# Shaping a nanobody against an isochorismatase

A phenylalanine stands on one helix of the target, its oily ring right next to a negatively charged aspartate. The target is an isochorismatase from Actinomycetes, possibly just one domain of it, and the binder is a nanobody.

Target sequence: MNSHEVIRTEVAQVLSLRPEEIGDDHNLADLGMTSMELMGLVNRWRKRGLRVSFDTLVEKPTLAAWVDHLEAVS

Starting nanobody: QVQLVQSGGGLVQAGGSLRLSCAASVRISSSTLMGWYRQAPGKQRELVADILGDFLTNYADSGKGRFTISRDNAKNTVYLQMNRLKPEDTAVYYCHALNLEDPEFNAWGQGTQVTVSS

These verdicts on binding come from scoring predicted structures, so structures and outcomes alike are computed, not measured. Residues are numbered sequentially along each chain, not by an antibody scheme.

Each trial makes a script's chosen changes to the working design, the best so far, and is compared with it. All changes fall in the nanobody's binding loops, CDR1, CDR2 and CDR3.

## Trial 1

Problem: What does Asp50Leu do in CDR2?

Solution: It ranks lower and is dropped. Asp50 hydrogen-bonds to target Ser35, whereas leucine has no polar side-chain atoms and rests on target Met36 instead. Binder Asn58 gains a hydrogen bond to target Thr34, but this apparently does not repay the loss.

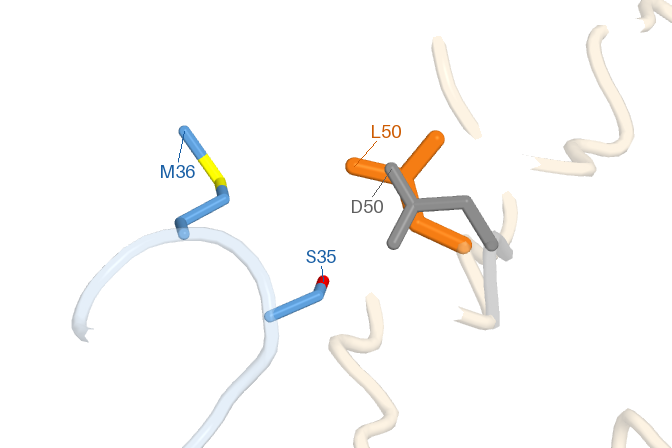
Asp50Leu beside target Ser35 and Met36, with the old side chain gray, the new one orange and the target blue. Throughout, dashed lines are the polar contacts of just the one model drawn; some don't hold up in repeat predictions, and the text doesn't count them.

## Trial 2

Problem: How does Ser31Lys + Leu33Trp fare in CDR1?

Solution: It ranks far lower and is set aside. In the working design, Ser31 hydrogen-bonds to target Asp55 and Leu33 lies against target Met39. The variant has no reliable placement on the target. Both replacements are bulkier, so crowding is plausible, but neither can be singled out.

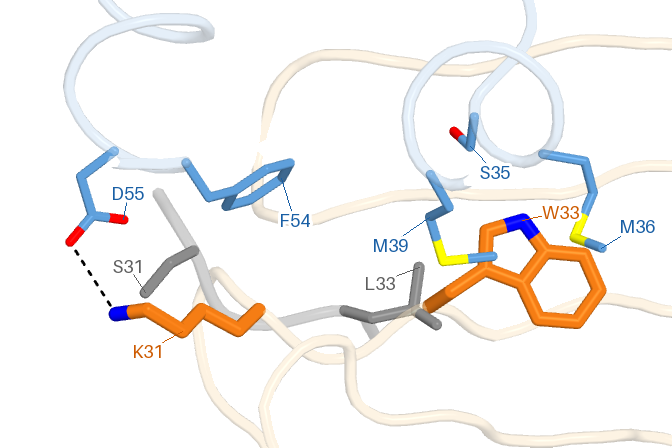
Ser31Lys + Leu33Trp near target Met39, Phe54 and Asp55.

## Trial 3

Problem: Does Asp102Asn, which removes a charge from CDR3, matter?

Solution: It is predicted to be harmless but no help, so Asp102 stays. Neither residue keeps a consistent contact with the target, which probably explains the tie.

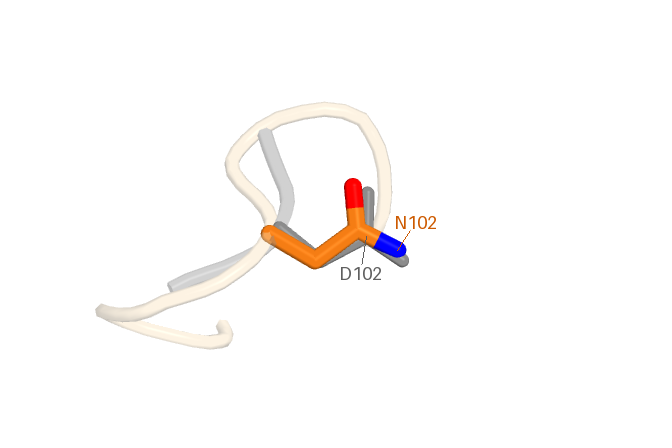
Asp102Asn, with no target residue near enough to draw.

## Trial 4

Problem: What follows from Leu56Pro + Leu100Phe, in CDR2 and CDR3?

Solution: The pair is far inferior by the score and is discarded. Leu56 normally nestles among target Ala29, Met33, Thr34, Ser35 and Leu38, while Leu100 covers target Met39 and Phe54. The variant cannot be placed with confidence. Proline may distort its loop, or phenylalanine may fit poorly.

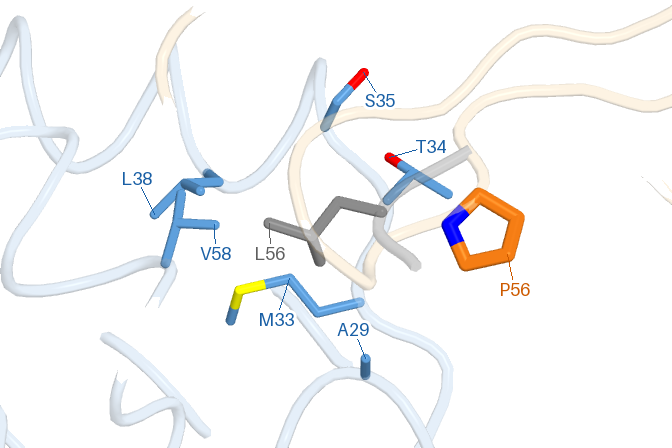
Leu56Pro near target Ala29, Met33, Ser35 and Leu38.

## Trial 5

Problem: And Leu56Val + Glu101Tyr, in the same two loops?

Solution: This ranks far lower and is not kept. Glu101 forms a salt bridge with target Arg46 and a hydrogen bond to the backbone of target Phe54. Tyrosine lacks that charge, and valine has less reach than leucine. No dependable pose emerges to separate their effects.

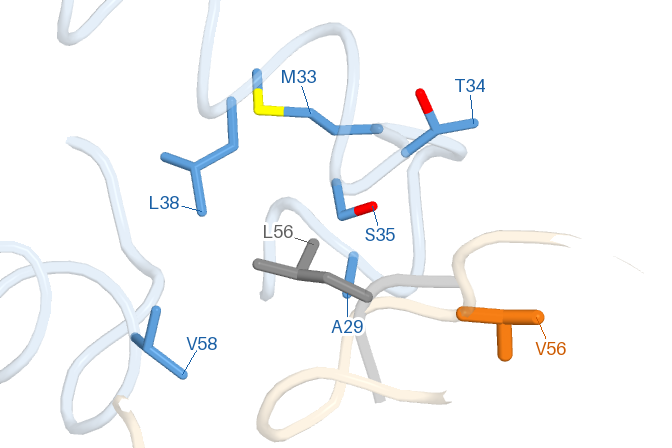
Leu56Val near target Met33, Thr34, Ser35 and Leu38.

## Trial 6

Problem: How does CDR2 respond to Phe55Val + Leu56Asn?

Solution: The pair is predicted to be very harmful and is dropped. Binder Phe55 lies on target Ala29, Val58 and Pro61, extending the patch covered by Leu56. Shrinking one and making the other polar may remove too much hydrophobic surface, though the variant's pose is too uncertain to tell.

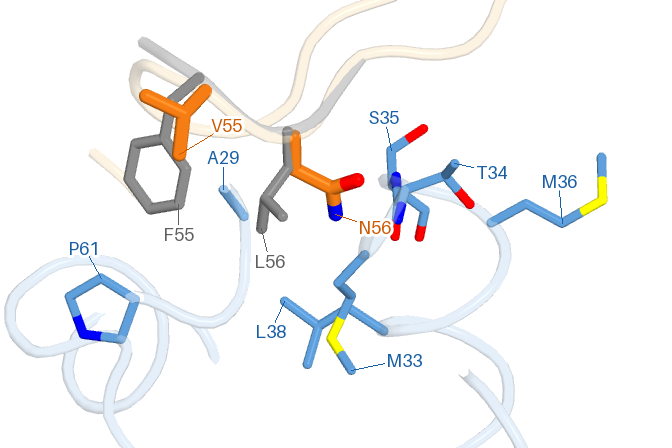
Phe55Val + Leu56Asn laid onto the earlier design's pose, near target Ala29, Met33, Leu38 and Pro61.

## Trial 7

Problem: What comes of Ile28Leu + Phe55Leu, in CDR1 and CDR2?

Solution: It ranks higher and becomes the working design. Binder position 28 has no lasting target contact before or after, and Leu55 only grazes target Asn27 and Ala29, giving up the ring's packing. Binder Ser30 trades a hydrogen bond to target Asp55 for one to target Glu59 and settles against both. That shift may help, but the changed residues' own contacts do not explain the gain.

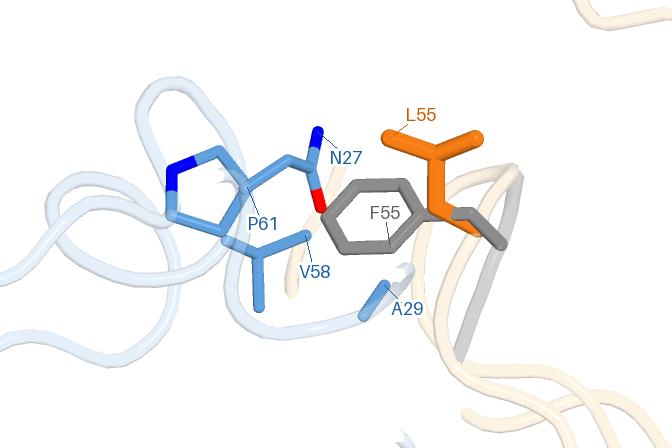
Phe55Leu near target Asn27, Ala29, Val58 and Pro61.

## Trial 8

Problem: Where does Leu56Ile + Asn58Tyr, both in CDR2, rank?

Solution: Lower, so the working design stands. Ile56 reaches target Val58 but leaves target Ala29 and Met33. Tyr58 leans on target Thr34, which asparagine only brushed. Binder Thr57 loses its backbone hydrogen bond to target Ser35, and binder Leu33 and Leu52 lose packing, suggesting that the pair unseats the loop.

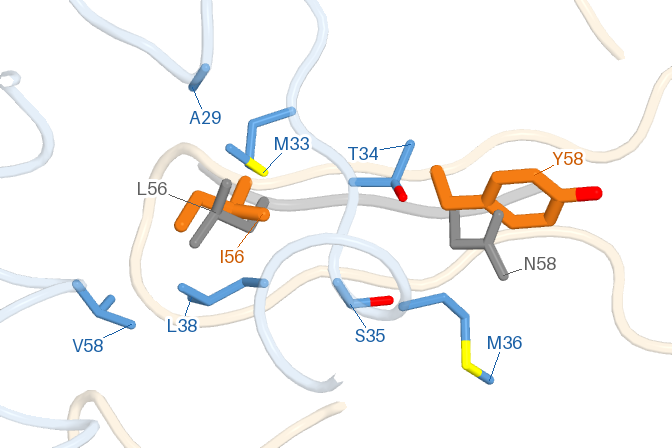
Leu56Ile + Asn58Tyr near target Met33, Thr34, Ser35 and Met36.

## Trial 9

Problem: What happens when Glu101Asp shortens a CDR3 side chain by one carbon?

Solution: The change is predicted to be helpful and is carried forward. Asp101 keeps the salt bridge to target Arg46 and the bond to the target Phe54 backbone. It adds hydrogen bonds to target Ser53 and the target Asp55 backbone, while binder Ser31 now packs on target Phe54 and Asp55. The shorter acid seems to sit where several hydrogen-bond donors converge.

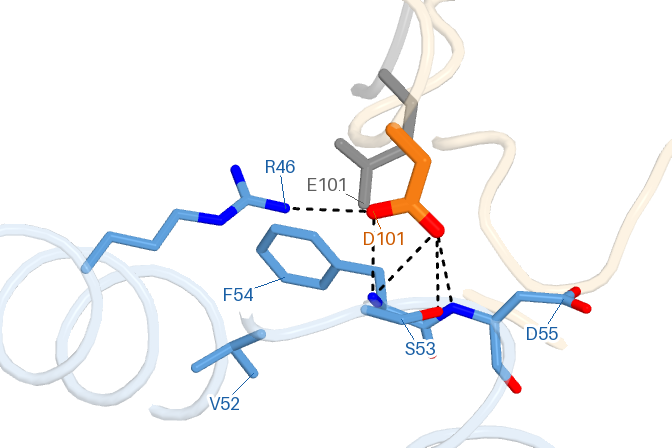
Glu101Asp among target Arg46, Ser53, Phe54 and Asp55.

## Trial 10

Problem: What is the effect of Leu52Phe in CDR2?

Solution: It is far inferior by the score, and Leu52 stays. Leucine fits against target Phe54 and Val58, whereas the variant finds no convincing pose. Both side chains are hydrophobic, so the ring's size or shape is the likely obstacle.

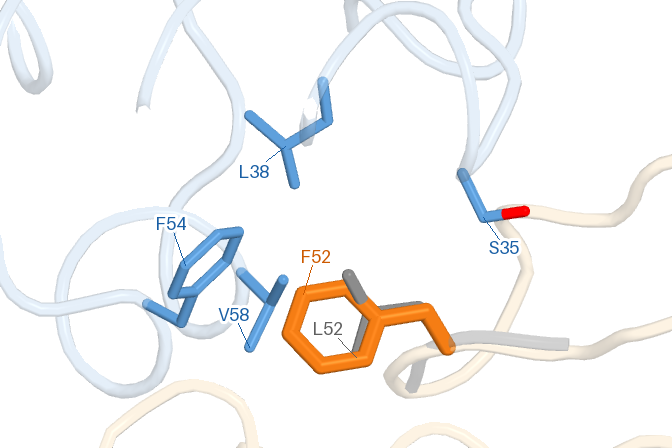
Leu52Phe near target Leu38, Phe54 and Val58.

## Trial 11

Problem: How does Leu56Arg + Leu100Met, spanning CDR2 and CDR3, compare?

Solution: It ranks far lower and is set aside. Arg56 hydrogen-bonds to the target backbone at Asp30 and Met33 but abandons target Ser35 and Leu38, and binder Thr57 loses its bond to Ser35. Met100 keeps leucine's packing partners. A charge in a largely oily patch is the likelier culprit, though it is not tested alone.

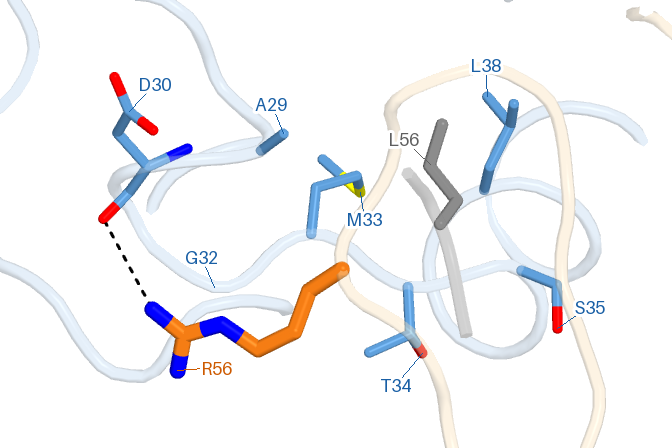
Leu56Arg near target Asp30, Gly32, Met33 and Thr34.

## Trial 12

Problem: What does Leu56Phe + Asp101Asn do in those same loops?

Solution: It ranks about level, leaving the working design unchanged. Phe56 spreads further than leucine, reaching target Ala29, Val58, Pro61 and Trp66. Asn101 retains only a hydrogen bond to target Arg46, without the salt bridge or the bonds around target Ser53 to Asp55. A gain and a loss may be cancelling.

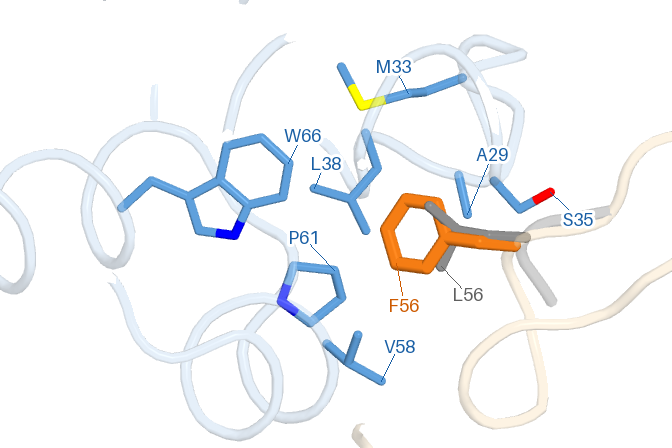
Leu56Phe near target Ala29, Leu38, Val58, Pro61 and Trp66.

## Trial 13

Problem: What about Leu56Phe + Asn58Ser, both within CDR2?

Solution: This pair is superior by the score and becomes the working design. Phe56 keeps leucine's partners and adds target Ala29, Val58 and Pro61. Where Asn58 merely rested on target Met36, Ser58 hydrogen-bonds to target Ser35 and the Met36 backbone. Binder Leu52 also reaches target Leu38. Broader packing and new polar bonds may both contribute.

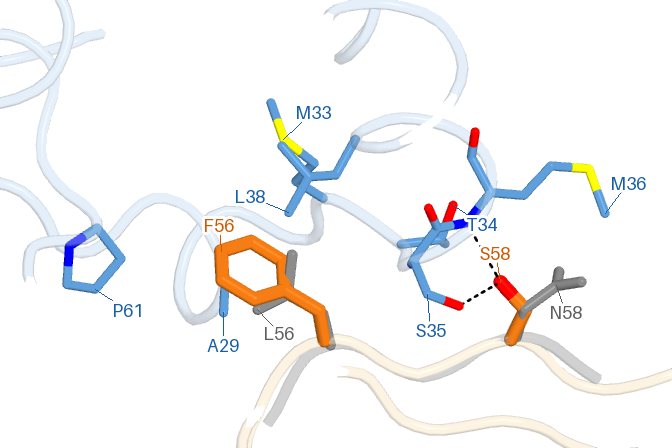
Leu56Phe + Asn58Ser near target Ser35, Met36, Leu38 and Pro61.

## Trial 14

Problem: How does Leu100Asp, a further acid in CDR3, turn out?

Solution: It is predicted to be very harmful and is dropped. Leu100 covers target Met39 and Phe54, and its backbone hydrogen-bonds to target Arg46. Asp100 holds none of these contacts. Despite the nearby arginine, this spot appears to need a nonpolar side chain, as burying a charge against oily groups is costly.

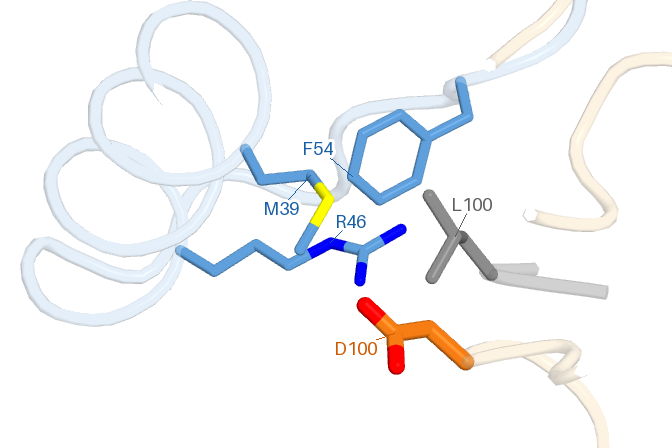
Leu100Asp near target Met39, Arg46 and Phe54.

## Trial 15

Problem: What does Asp101Tyr do on its own in CDR3?

Solution: It ranks lower, so Asp101 remains. Tyrosine still touches target Phe54 and bonds to its backbone, but the salt bridge to target Arg46 and the bonds to target Ser53 and Asp55 disappear. A ring seems a poor substitute for a compact acid here.

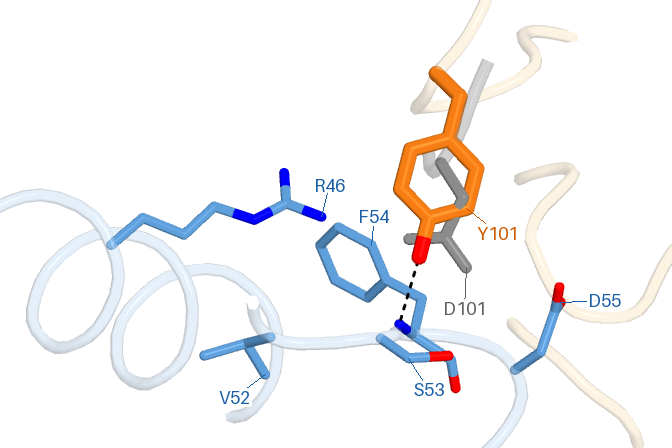
Asp101Tyr among target Arg46, Ser53, Phe54 and Asp55.

## Trial 16

Problem: Where does Leu55Val + Leu100Tyr, in CDR2 and CDR3, land?

Solution: It ranks far lower and is not kept. Val55 packs on target Ala29, which leucine only skimmed. Tyr100 still covers target Met39 and Phe54 but loses the backbone bond to target Arg46, and binder Ser30 slips off target Val58. The larger ring may displace the loops, though these contacts only partly explain so large a drop.

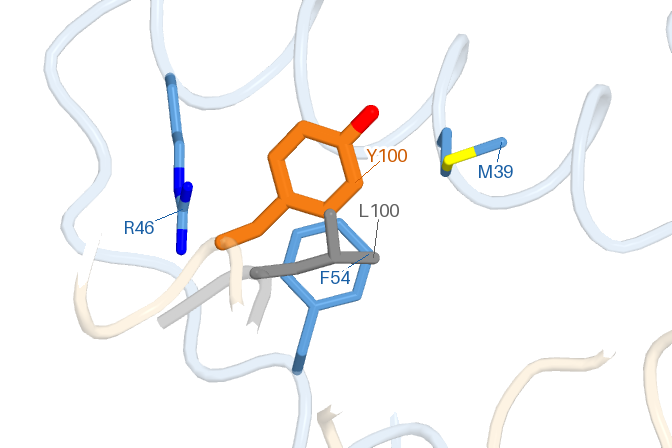
Leu100Tyr near target Met39, Arg46 and Phe54.

## Trial 17

Problem: What is the result of Phe56Ile in CDR2?

Solution: It is inferior by the score, and Phe56 stays. Isoleucine keeps target Thr34, Ser35 and Val58 but misses Ala29, Met33, Leu38 and Pro61. Binder Leu52 also loses target Leu38. Being hydrophobic is apparently not enough: the side chain needs to span the patch.

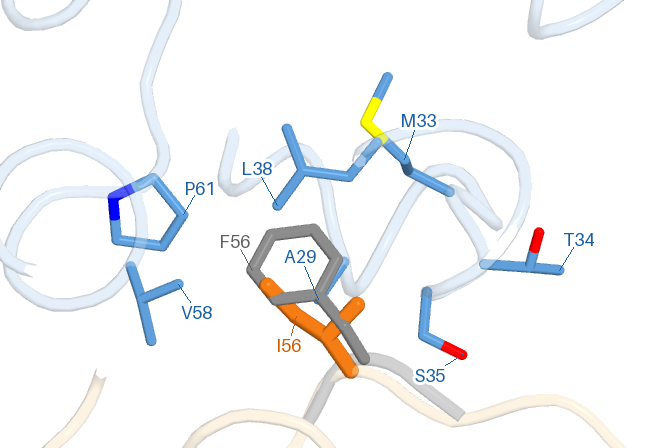
Phe56Ile near target Ala29, Met33, Leu38, Val58 and Pro61.

## Trial 18

Problem: How does Ser31Tyr + Thr57Phe fare in CDR1 and CDR2?

Solution: The pair ranks lower and is dropped. Phe57 keeps threonine's backbone bond to target Ser35 and adds nothing. Tyr31 touches target Asp55 but loses target Phe54, and binder Ser30 lets go of target Asp55 and Val58. Crowding in CDR1 is a possible cause.

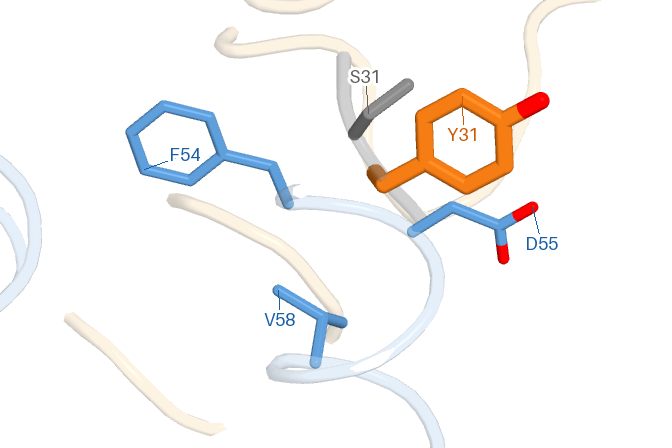
Ser31Tyr near target Phe54, Asp55 and Val58.

## Trial 19

Problem: What follows from Ser31Asp + Leu52Ala, again in CDR1 and CDR2?

Solution: It is predicted to be very harmful and is discarded. Asp31 keeps serine's packing but brings a negative charge close to target Asp55. Ala52 retains target Phe54 while losing target Leu38 and Val58, and binder Ser30 again loses contacts. Repulsion and an unfilled gap could each contribute.

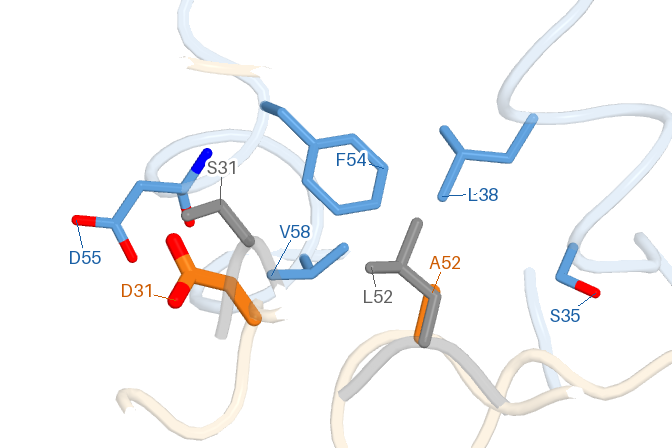
Ser31Asp + Leu52Ala near target Leu38, Phe54, Asp55 and Val58.

## What the target wants

The best design comes from trial 13 and carries Ile28Leu + Phe55Leu + Leu56Phe + Asn58Ser + Glu101Asp. It ranks far higher than the start, with a confidently predicted interface.

Final nanobody: QVQLVQSGGGLVQAGGSLRLSCAASVRLSSSTLMGWYRQAPGKQRELVADILGDLFTSYADSGKGRFTISRDNAKNTVYLQMNRLKPEDTAVYYCHALNLDDPEFNAWGQGTQVTVSS

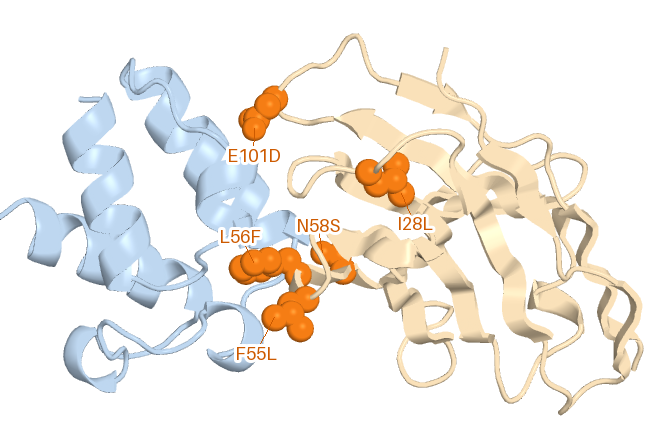
The final complex, with the target pale blue, the binder pale orange and side chains that differ from the start as orange spheres.

The predictions favor three well-fitted hydrophobic side chains on the binder: a broad phenylalanine at 56 spanning the patch around target Met33, Leu38 and Pro61, a leucine at 52 against target Leu38, Phe54 and Val58, and a leucine at 100 over target Met39 and Phe54. Binder Leu33 adds to the cover on Met39.

Around these, they favor short polar residues. Binder Asp101 pairs with target Arg46 and bonds along target Ser53 to Asp55. Binder Asp50, Ser58 and the Thr57 backbone hold target Ser35, while binder Ser30 and Ser31 sit against target Asp55.

The predictions argue against a ring at binder position 52, an acid at 100, leucine at 50, isoleucine at 56 and tyrosine at 101. On the weaker evidence of paired changes, they also discourage bulk or negative charge at 31, alanine at 52, rings at 100, and small or charged residues at 56.